The target was a spore coat protein from Clostridiaceae: MNTGKKITPHETFDLHELLVLKTVTATKLSAMTKLVNDEALKTIMQQDFTYAQQHIKELQNLLQSSVLAPSHIRNATSRNETVTKH

The starting design was a 63-residue minibinder: MRRRDREIRELLLPLFAQLREILSPLSYRASHNFGGSSELREIIEEMERHFADMEEEMKRELE

Structure prediction before any mutation:
Amino acid sequence: MNTGKKITPHETFDLHELLVLKTVTATKLSAMTKLVNDEALKTIMQQDFTYAQQHIKELQNLLQSSVLAPSHIRNATSRNETVTKH
Amino acid sequence: MRRRDREIRELLLPLFAQLREILSPLSYRASHNFGGSSELREIIEEMERHFADMEEEMKRELE
């Protein structure tokens, strides 16, 4: 991917933390929306849930990008080398 | 019931504030292009604006 920008390991950690908290927040917000009486607040929360679904998707795509390096190769190599050395 | 809506605002406010705090170092790095991408920068800026809007909305009737 010659046009792809890579995120750094620190950015990956922060993005993962963000994804977790955003997912929890969206879940709580969705459940609370059912309890809201103020129609304006309910509408704002419904709109936020739509944005949240978009943001979660974008965060997942960023975390799955090549910036994380092929983790299955790195993990397998580390474990195999540790076990099979010598 | 307006009391329930107030309680919901009080529960959600700190979550959006925490989301903004997590974004802060990402936003700084994206602005300085230290390995960020224009795609990352655009996503972070959009999320930061949205979380700030939500934080403001949750505060609206608490104060």

The binder's two helices lay along a mostly helical site, where the target's Leu15, Leu18, Leu21, Met32, Ile44 and Met45 sat among charged residues such as Asp14, Glu17, Lys22 and Glu58. A target loop, Val36 to Asp38, marked one end. All structures and outcomes here came from computed predictions, and no affinity was measured. Every mutation was in the binder.

We began with Leu12Ile, Leu19Val and Glu61His. Leu12 had touched target Leu29, Met32 and Met45, Leu19 had met target Leu21, Lys22 and Thr25, and Glu61 lay near target Asp38. The design was inferior by the score. His61 hydrogen-bonded to that aspartate, but Ile12 lost target Leu29 and Val19 kept only target Leu21, suggesting that the β-branched replacements lacked reach.

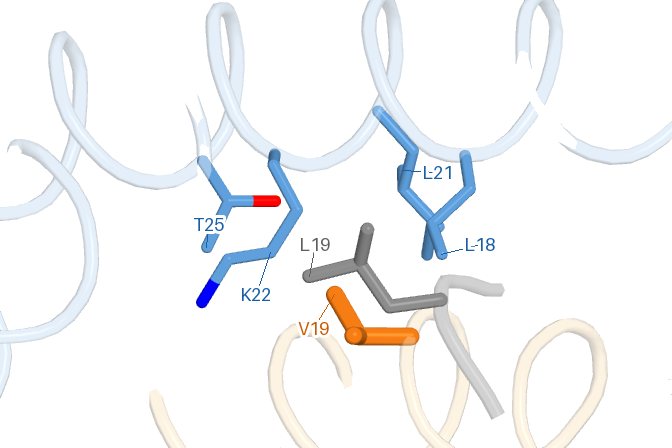
Leu19Val beside target Leu21, Lys22 and Thr25, with the old side chain gray, the new one orange and target residues blue. Here and below, any dashes link polar atoms that lie close in one sampled model; the text counts only contacts that most of the models share.

Leu26Phe and Arg29Gln came next, again on the starting design. Leu26 had rested against target Glu11, Asp14 and Leu15, and Arg29 against target His10 and Glu11. Predicted binding weakened. Phe26 shifted toward target Glu17 and Leu18, while Gln29 hardly reached the target. Removing a positive charge beside acidic residues may have contributed.

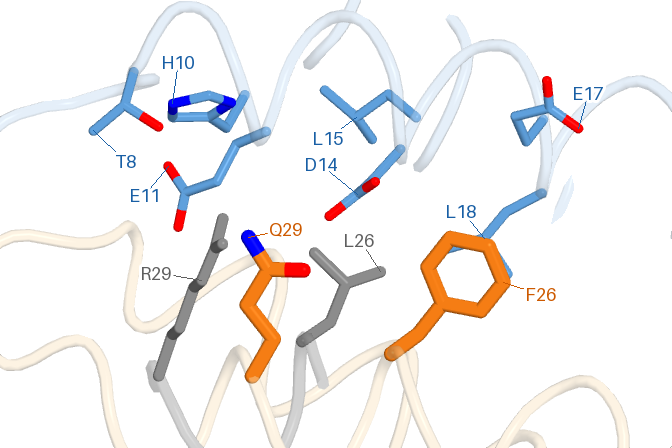
Leu26Phe and Arg29Gln near target His10, Glu11, Asp14 and Leu18.

Gln18Leu and Leu23Tyr changed a residue grazing target Leu21 and one touching target Leu18. This design was far inferior by the score, with no reliable pose. Tyrosine might have crowded the interface, but there were no contacts to check.

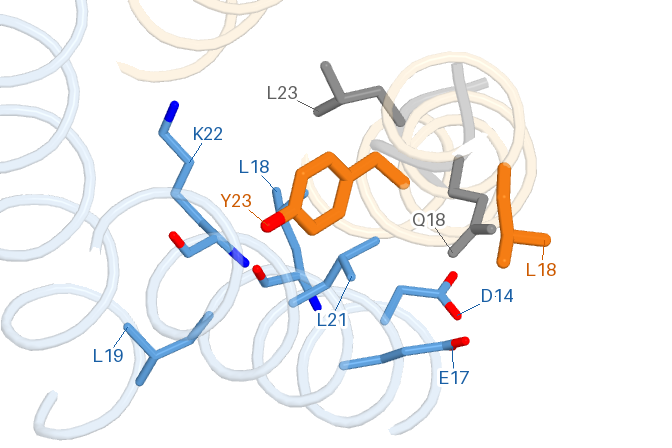
Leu23Tyr and Gln18Leu laid onto the earlier pose, near target Leu18 and Leu21.

Arg9Ile, Leu23Ile and Leu26Ile replaced side chains touching target Leu41, Leu18 and the Glu11–Leu15 patch, respectively. The design was predicted to bind more weakly. Ile9 and Ile23 kept their partners, but Ile26 traded target Glu11 and Leu15 for Leu18, so shape may have mattered there beyond hydrophobicity.

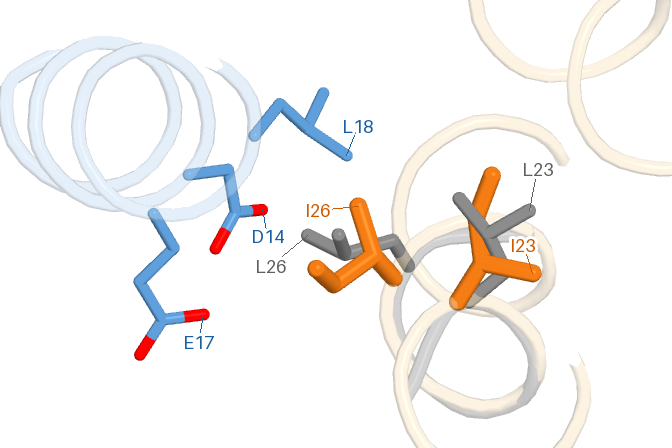
Leu26Ile and Leu23Ile near target Asp14 and Leu18, with the old binder laid onto the new pose.

Then came Leu12Val, Phe16Tyr and Glu39Pro. Leu12 and Phe16 had shared target Leu29, with Phe16 also touching target Thr25 and Asp48; Glu39 had no consistent partner. Predicted binding fell sharply, and no dependable pose emerged. Lost packing, a buried hydroxyl or proline in the second helix could each have been responsible.

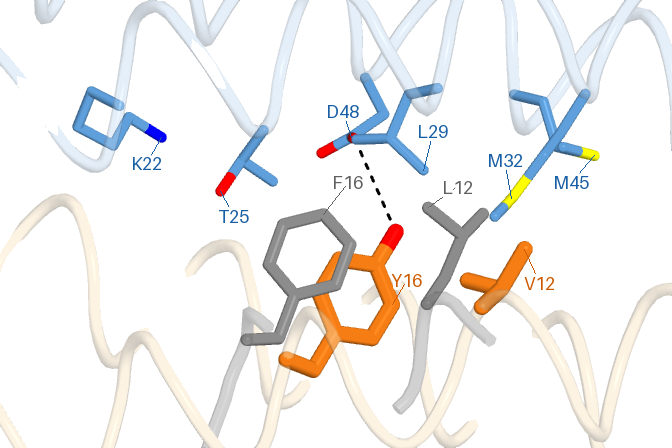
Phe16Tyr and Leu12Val near target Thr25, Leu29, Met45 and Asp48.

The next design combined Asp5Ser, Ile22Phe and Met54Asn. Asp5 had hydrogen-bonded to the backbone of target Asn37 and Asp38, Ile22 had touched target Glu17, Leu18 and Leu21, and Met54 lay on target Ile44 and Asp48. It proved far inferior by the score and could not be placed confidently. With three interface positions altered, the cause remained open.

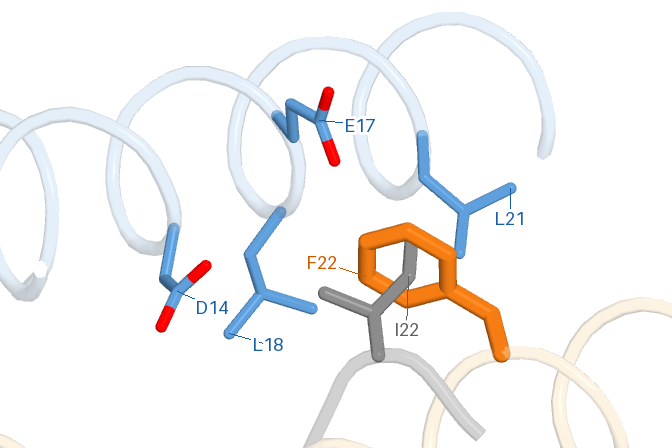
Ile22Phe near target Glu17, Leu18 and Leu21.

Asp5Val and Glu46Ser changed that loop-binding aspartate and a glutamate skimming target Tyr51 and His55. Much weaker binding was predicted, without a settled pose. Valine's side chain cannot form hydrogen bonds, which plausibly cost the binder its hold on the loop.

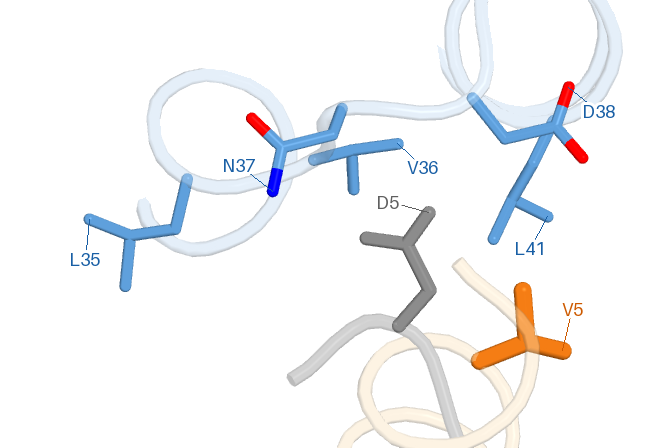
Asp5Val laid onto the earlier pose, beside target Val36, Asn37 and Asp38.

Leu26Asn was paired with His50Tyr. Leu26 had lain on the target's Glu11–Leu15 patch, while His50 had hydrogen-bonded to target Asp48 and touched target Tyr51 and His55. By the score, the pair was far inferior. No trustworthy pose remained, perhaps because asparagine gave up nonpolar packing or tyrosine was too large.

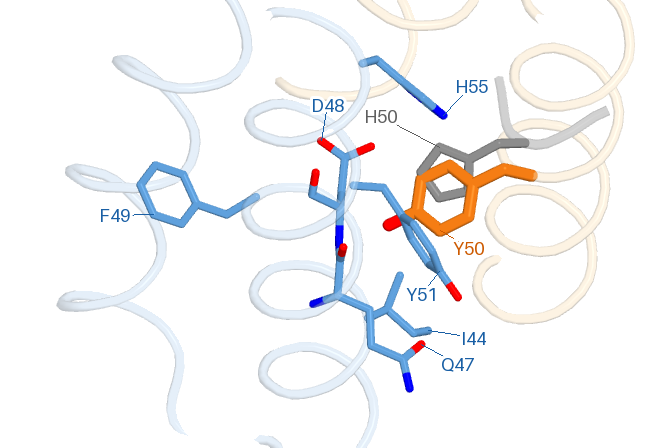
His50Tyr near target Asp48, Tyr51 and His55.

Arg4His, Leu26Phe and Ser37Tyr altered contacts with target Leu35, the Glu11–Leu15 patch and Lys5, respectively. The prediction was for weaker binding. His4 hydrogen-bonded to the backbone of target Leu35, and Tyr37 only brushed target Lys5. Phe26 again left target Glu11 and Leu15, hinting that a ring fitted poorly there.

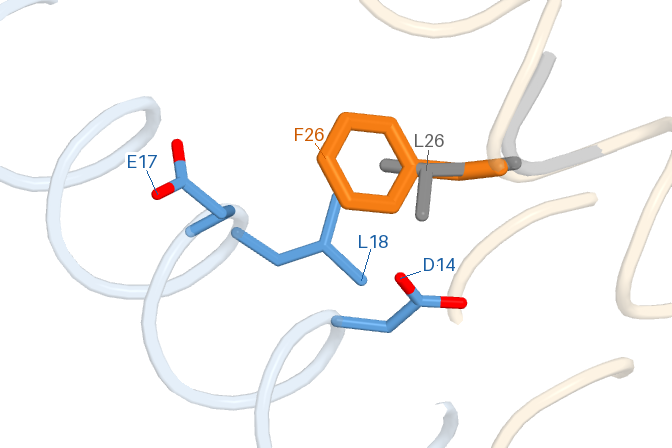
Leu26Phe near target Asp14, Glu17 and Leu18, with the old binder laid onto the new pose.

Arg9His, Glu39Asp and Glu61Arg followed. Arg9 had touched target Leu41, Glu39 had no regular contact, and Glu61 faced the like charge of target Asp38. The design was predicted to bind far more weakly and had no credible pose. Relieving that repulsion was evidently insufficient in this combination, for reasons the contacts could not show.

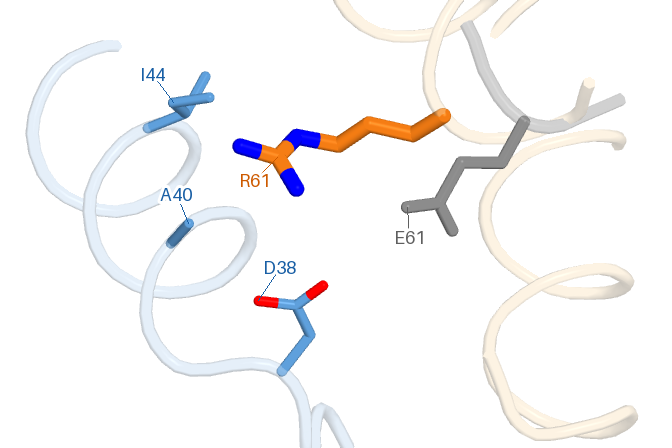
Glu61Arg laid onto the earlier pose, near target Asp38, Ala40 and Ile44.

Ile22Leu and Pro25Arg were also made on the starting design. Ile22 had sat against target Glu17, Leu18 and Leu21, and Pro25 had just grazed target Asp14. This design was superior by the score and became the running best. Leu22 kept the same partners, while Arg25 formed salt bridges with target Asp14 and Glu17. Charge pairing probably helped, and removing a proline may have steadied the first helix, though neither mutation was tested alone.

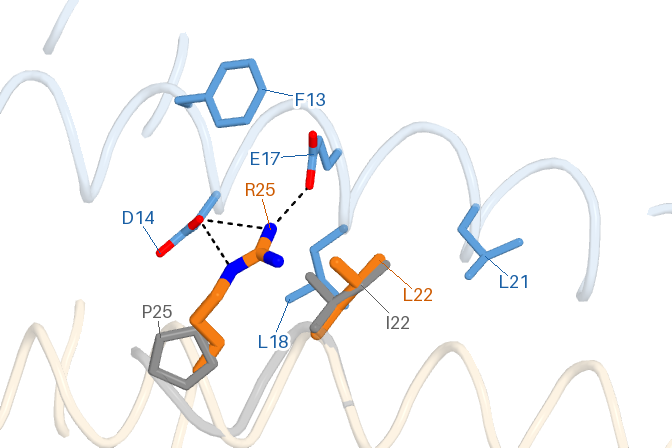
Ile22Leu and Pro25Arg near target Asp14, Glu17, Leu18 and Leu21.

Onto that design went Leu19Gln, Ser37Asn and Glu61Lys. Leu19 had touched target Leu21, Lys22 and Thr25, Ser37 had met target Lys5, and Glu61 still lay near target Asp38. Tighter binding was predicted, so all three were carried into the new running best. Gln19 hydrogen-bonded to target Lys22 and Thr25, and Asn37 to the backbone of target Lys5. Lys61 settled on target Ala40, and the repulsion was gone. Glutamine seemed to offer both the reach valine had lacked and a polar tip, but the credit was shared.

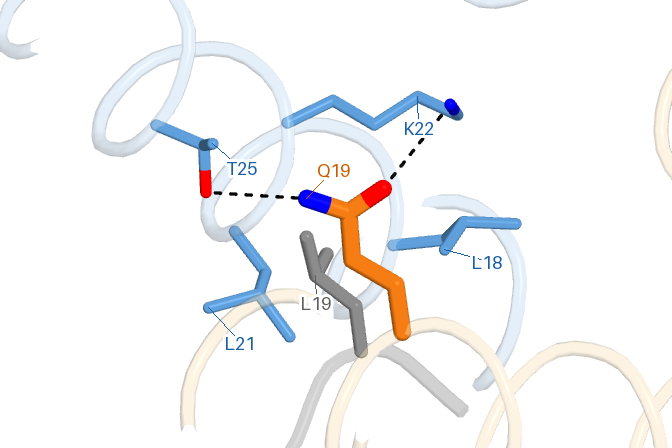
Leu19Gln among target Leu18, Leu21, Lys22 and Thr25.

We then saw Arg2Phe, Asp5Glu and Leu40Phe. Arg2 had touched target Asn37, Asp5 held the target loop, and Leu40 lay against target Glu11, Leu15 and Leu62. The design was far inferior to the running best by the score, and its pose was unresolved. Glutamate may have been too long for the loop's hydrogen bonds, although either new ring could also have interfered.

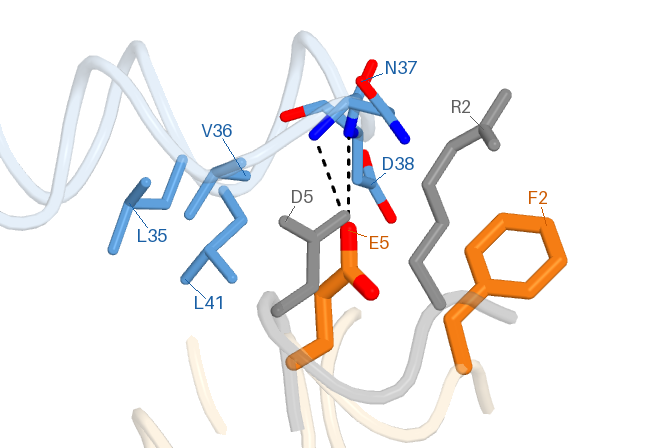
Asp5Glu and Arg2Phe beside target Val36, Asn37 and Asp38.

Leu26Tyr and Asp53Met revisited the leucine on the target's Glu11–Leu15 patch and changed an aspartate at the fringe of target Tyr51. Predicted binding was much weaker. Met53 remained peripheral, while Tyr26 hydrogen-bonded to target Glu17 but lost target Glu11 and Leu15. The new bond apparently could not replace leucine's fit.

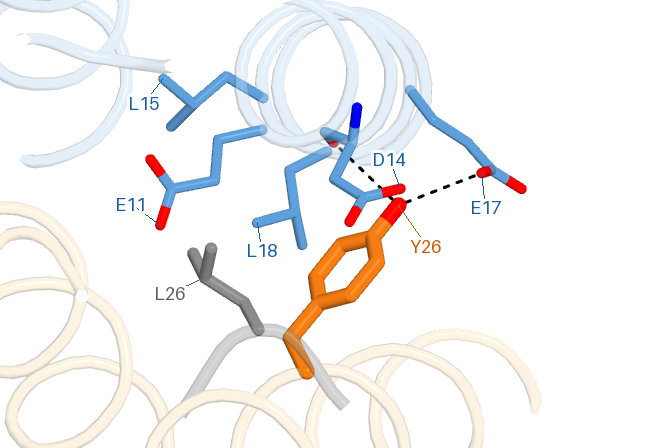
Leu26Tyr near target Glu11, Asp14, Leu15 and Glu17.

Another design carried Phe16Val, Ala30Gln and Glu39Asp. Phe16 had covered target Thr25 and Asp48, Ala30 had skimmed target Glu11, and Glu39 now touched target Leu62. It came out far inferior by the score. Val16 had no lasting contact, and Gln30 and Asp39 only brushed their partners. Losing the ring probably left a gap.

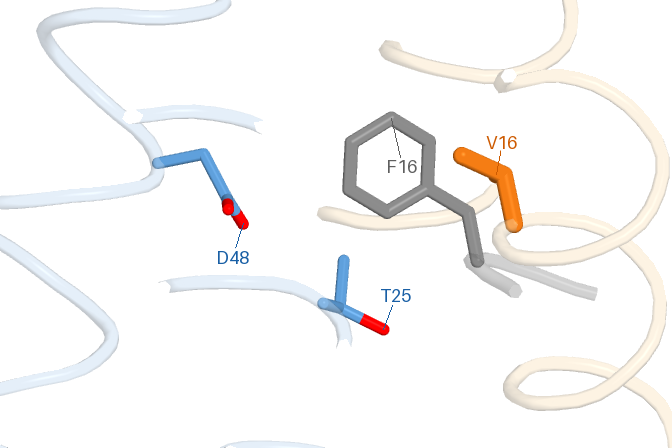
Phe16Val near target Thr25 and Asp48.

Leu23Asp and Leu26Phe replaced one leucine now barely reaching target Leu18 and another on target Glu11, Asp14 and Leu15. The design was predicted to bind much more weakly. The pose shifted: Asp23 formed a salt bridge with target Lys22, Phe26 moved to target Leu21, and Asp5 lost its bond to the backbone of target Asn37. The displacement likely cost more than the salt bridge returned.

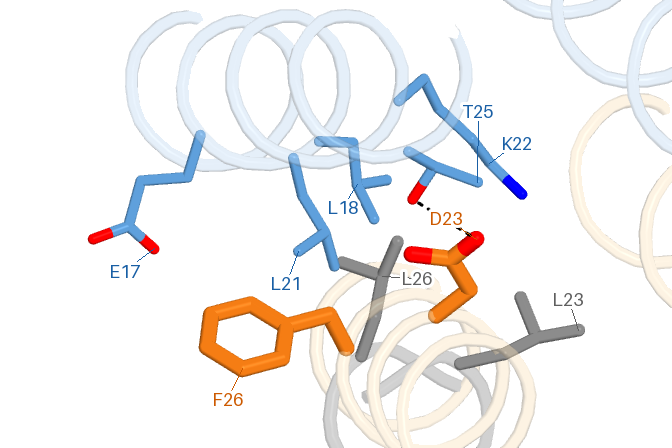
Leu26Phe and Leu23Asp near target Leu21, Lys22 and Thr25, with the old binder laid onto the new pose.

Glu46Lys and Met54Phe both lay in the second helix. Glu46 had faced the like charge of target Glu58, and Met54 had touched target Ile44 and Asp48. The design was superior by the score, and both mutations were kept. Lys46 formed a salt bridge with that glutamate, while Phe54 retained methionine's partners and added target Tyr51. Charge reversal and broader packing could both have contributed.

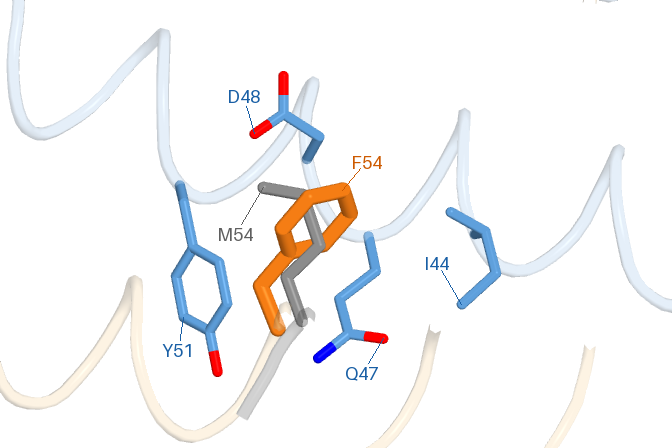
Met54Phe near target Ile44, Asp48 and Tyr51.

That design was the overall best, far superior to the start by the score and with a confidently predicted interface. It carried Leu19Gln, Ile22Leu, Pro25Arg, Ser37Asn, Glu46Lys, Met54Phe and Glu61Lys: MRRRDREIRELLLPLFAQQRELLSRLSYRASHNFGGNSELREIIEKMERHFADFEEEMKRKLE

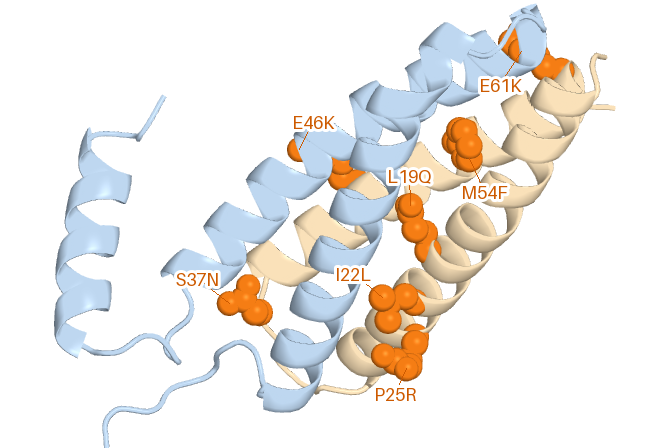
The final complex, with the target pale blue, the binder pale orange and side chains that differ from the start as orange spheres.

So what did this target want? Since mutations always came in groups, the preferences remained inferences. The predictions favored a nonpolar core, with binder Ile8 and Leu12 on target Met45, Leu22 and Met47 on target Leu18, and Leu26 and Leu40 on target Leu15. Phenylalanine suited binder position 16, against target Thr25, and position 54, between target Ile44 and Tyr51.

Around that core, they favored matched polar groups: binder Arg25 for target Asp14 and Glu17, Lys46 for target Glu58, Gln19 for target Lys22 and Thr25, and the short Asp5 for the target loop's backbone. Binder Asn37 beside target Ile7 and Lys61 on target Ala40 accompanied these.

The predictions argued against β-branched replacements at binder positions 12, 16 and 19, and against leaving glutamates facing target acids. Every design that replaced binder Asp5 or Leu26 was inferior by the score, and a new hydrogen bond or salt bridge was no guarantee of improvement when existing packing was lost.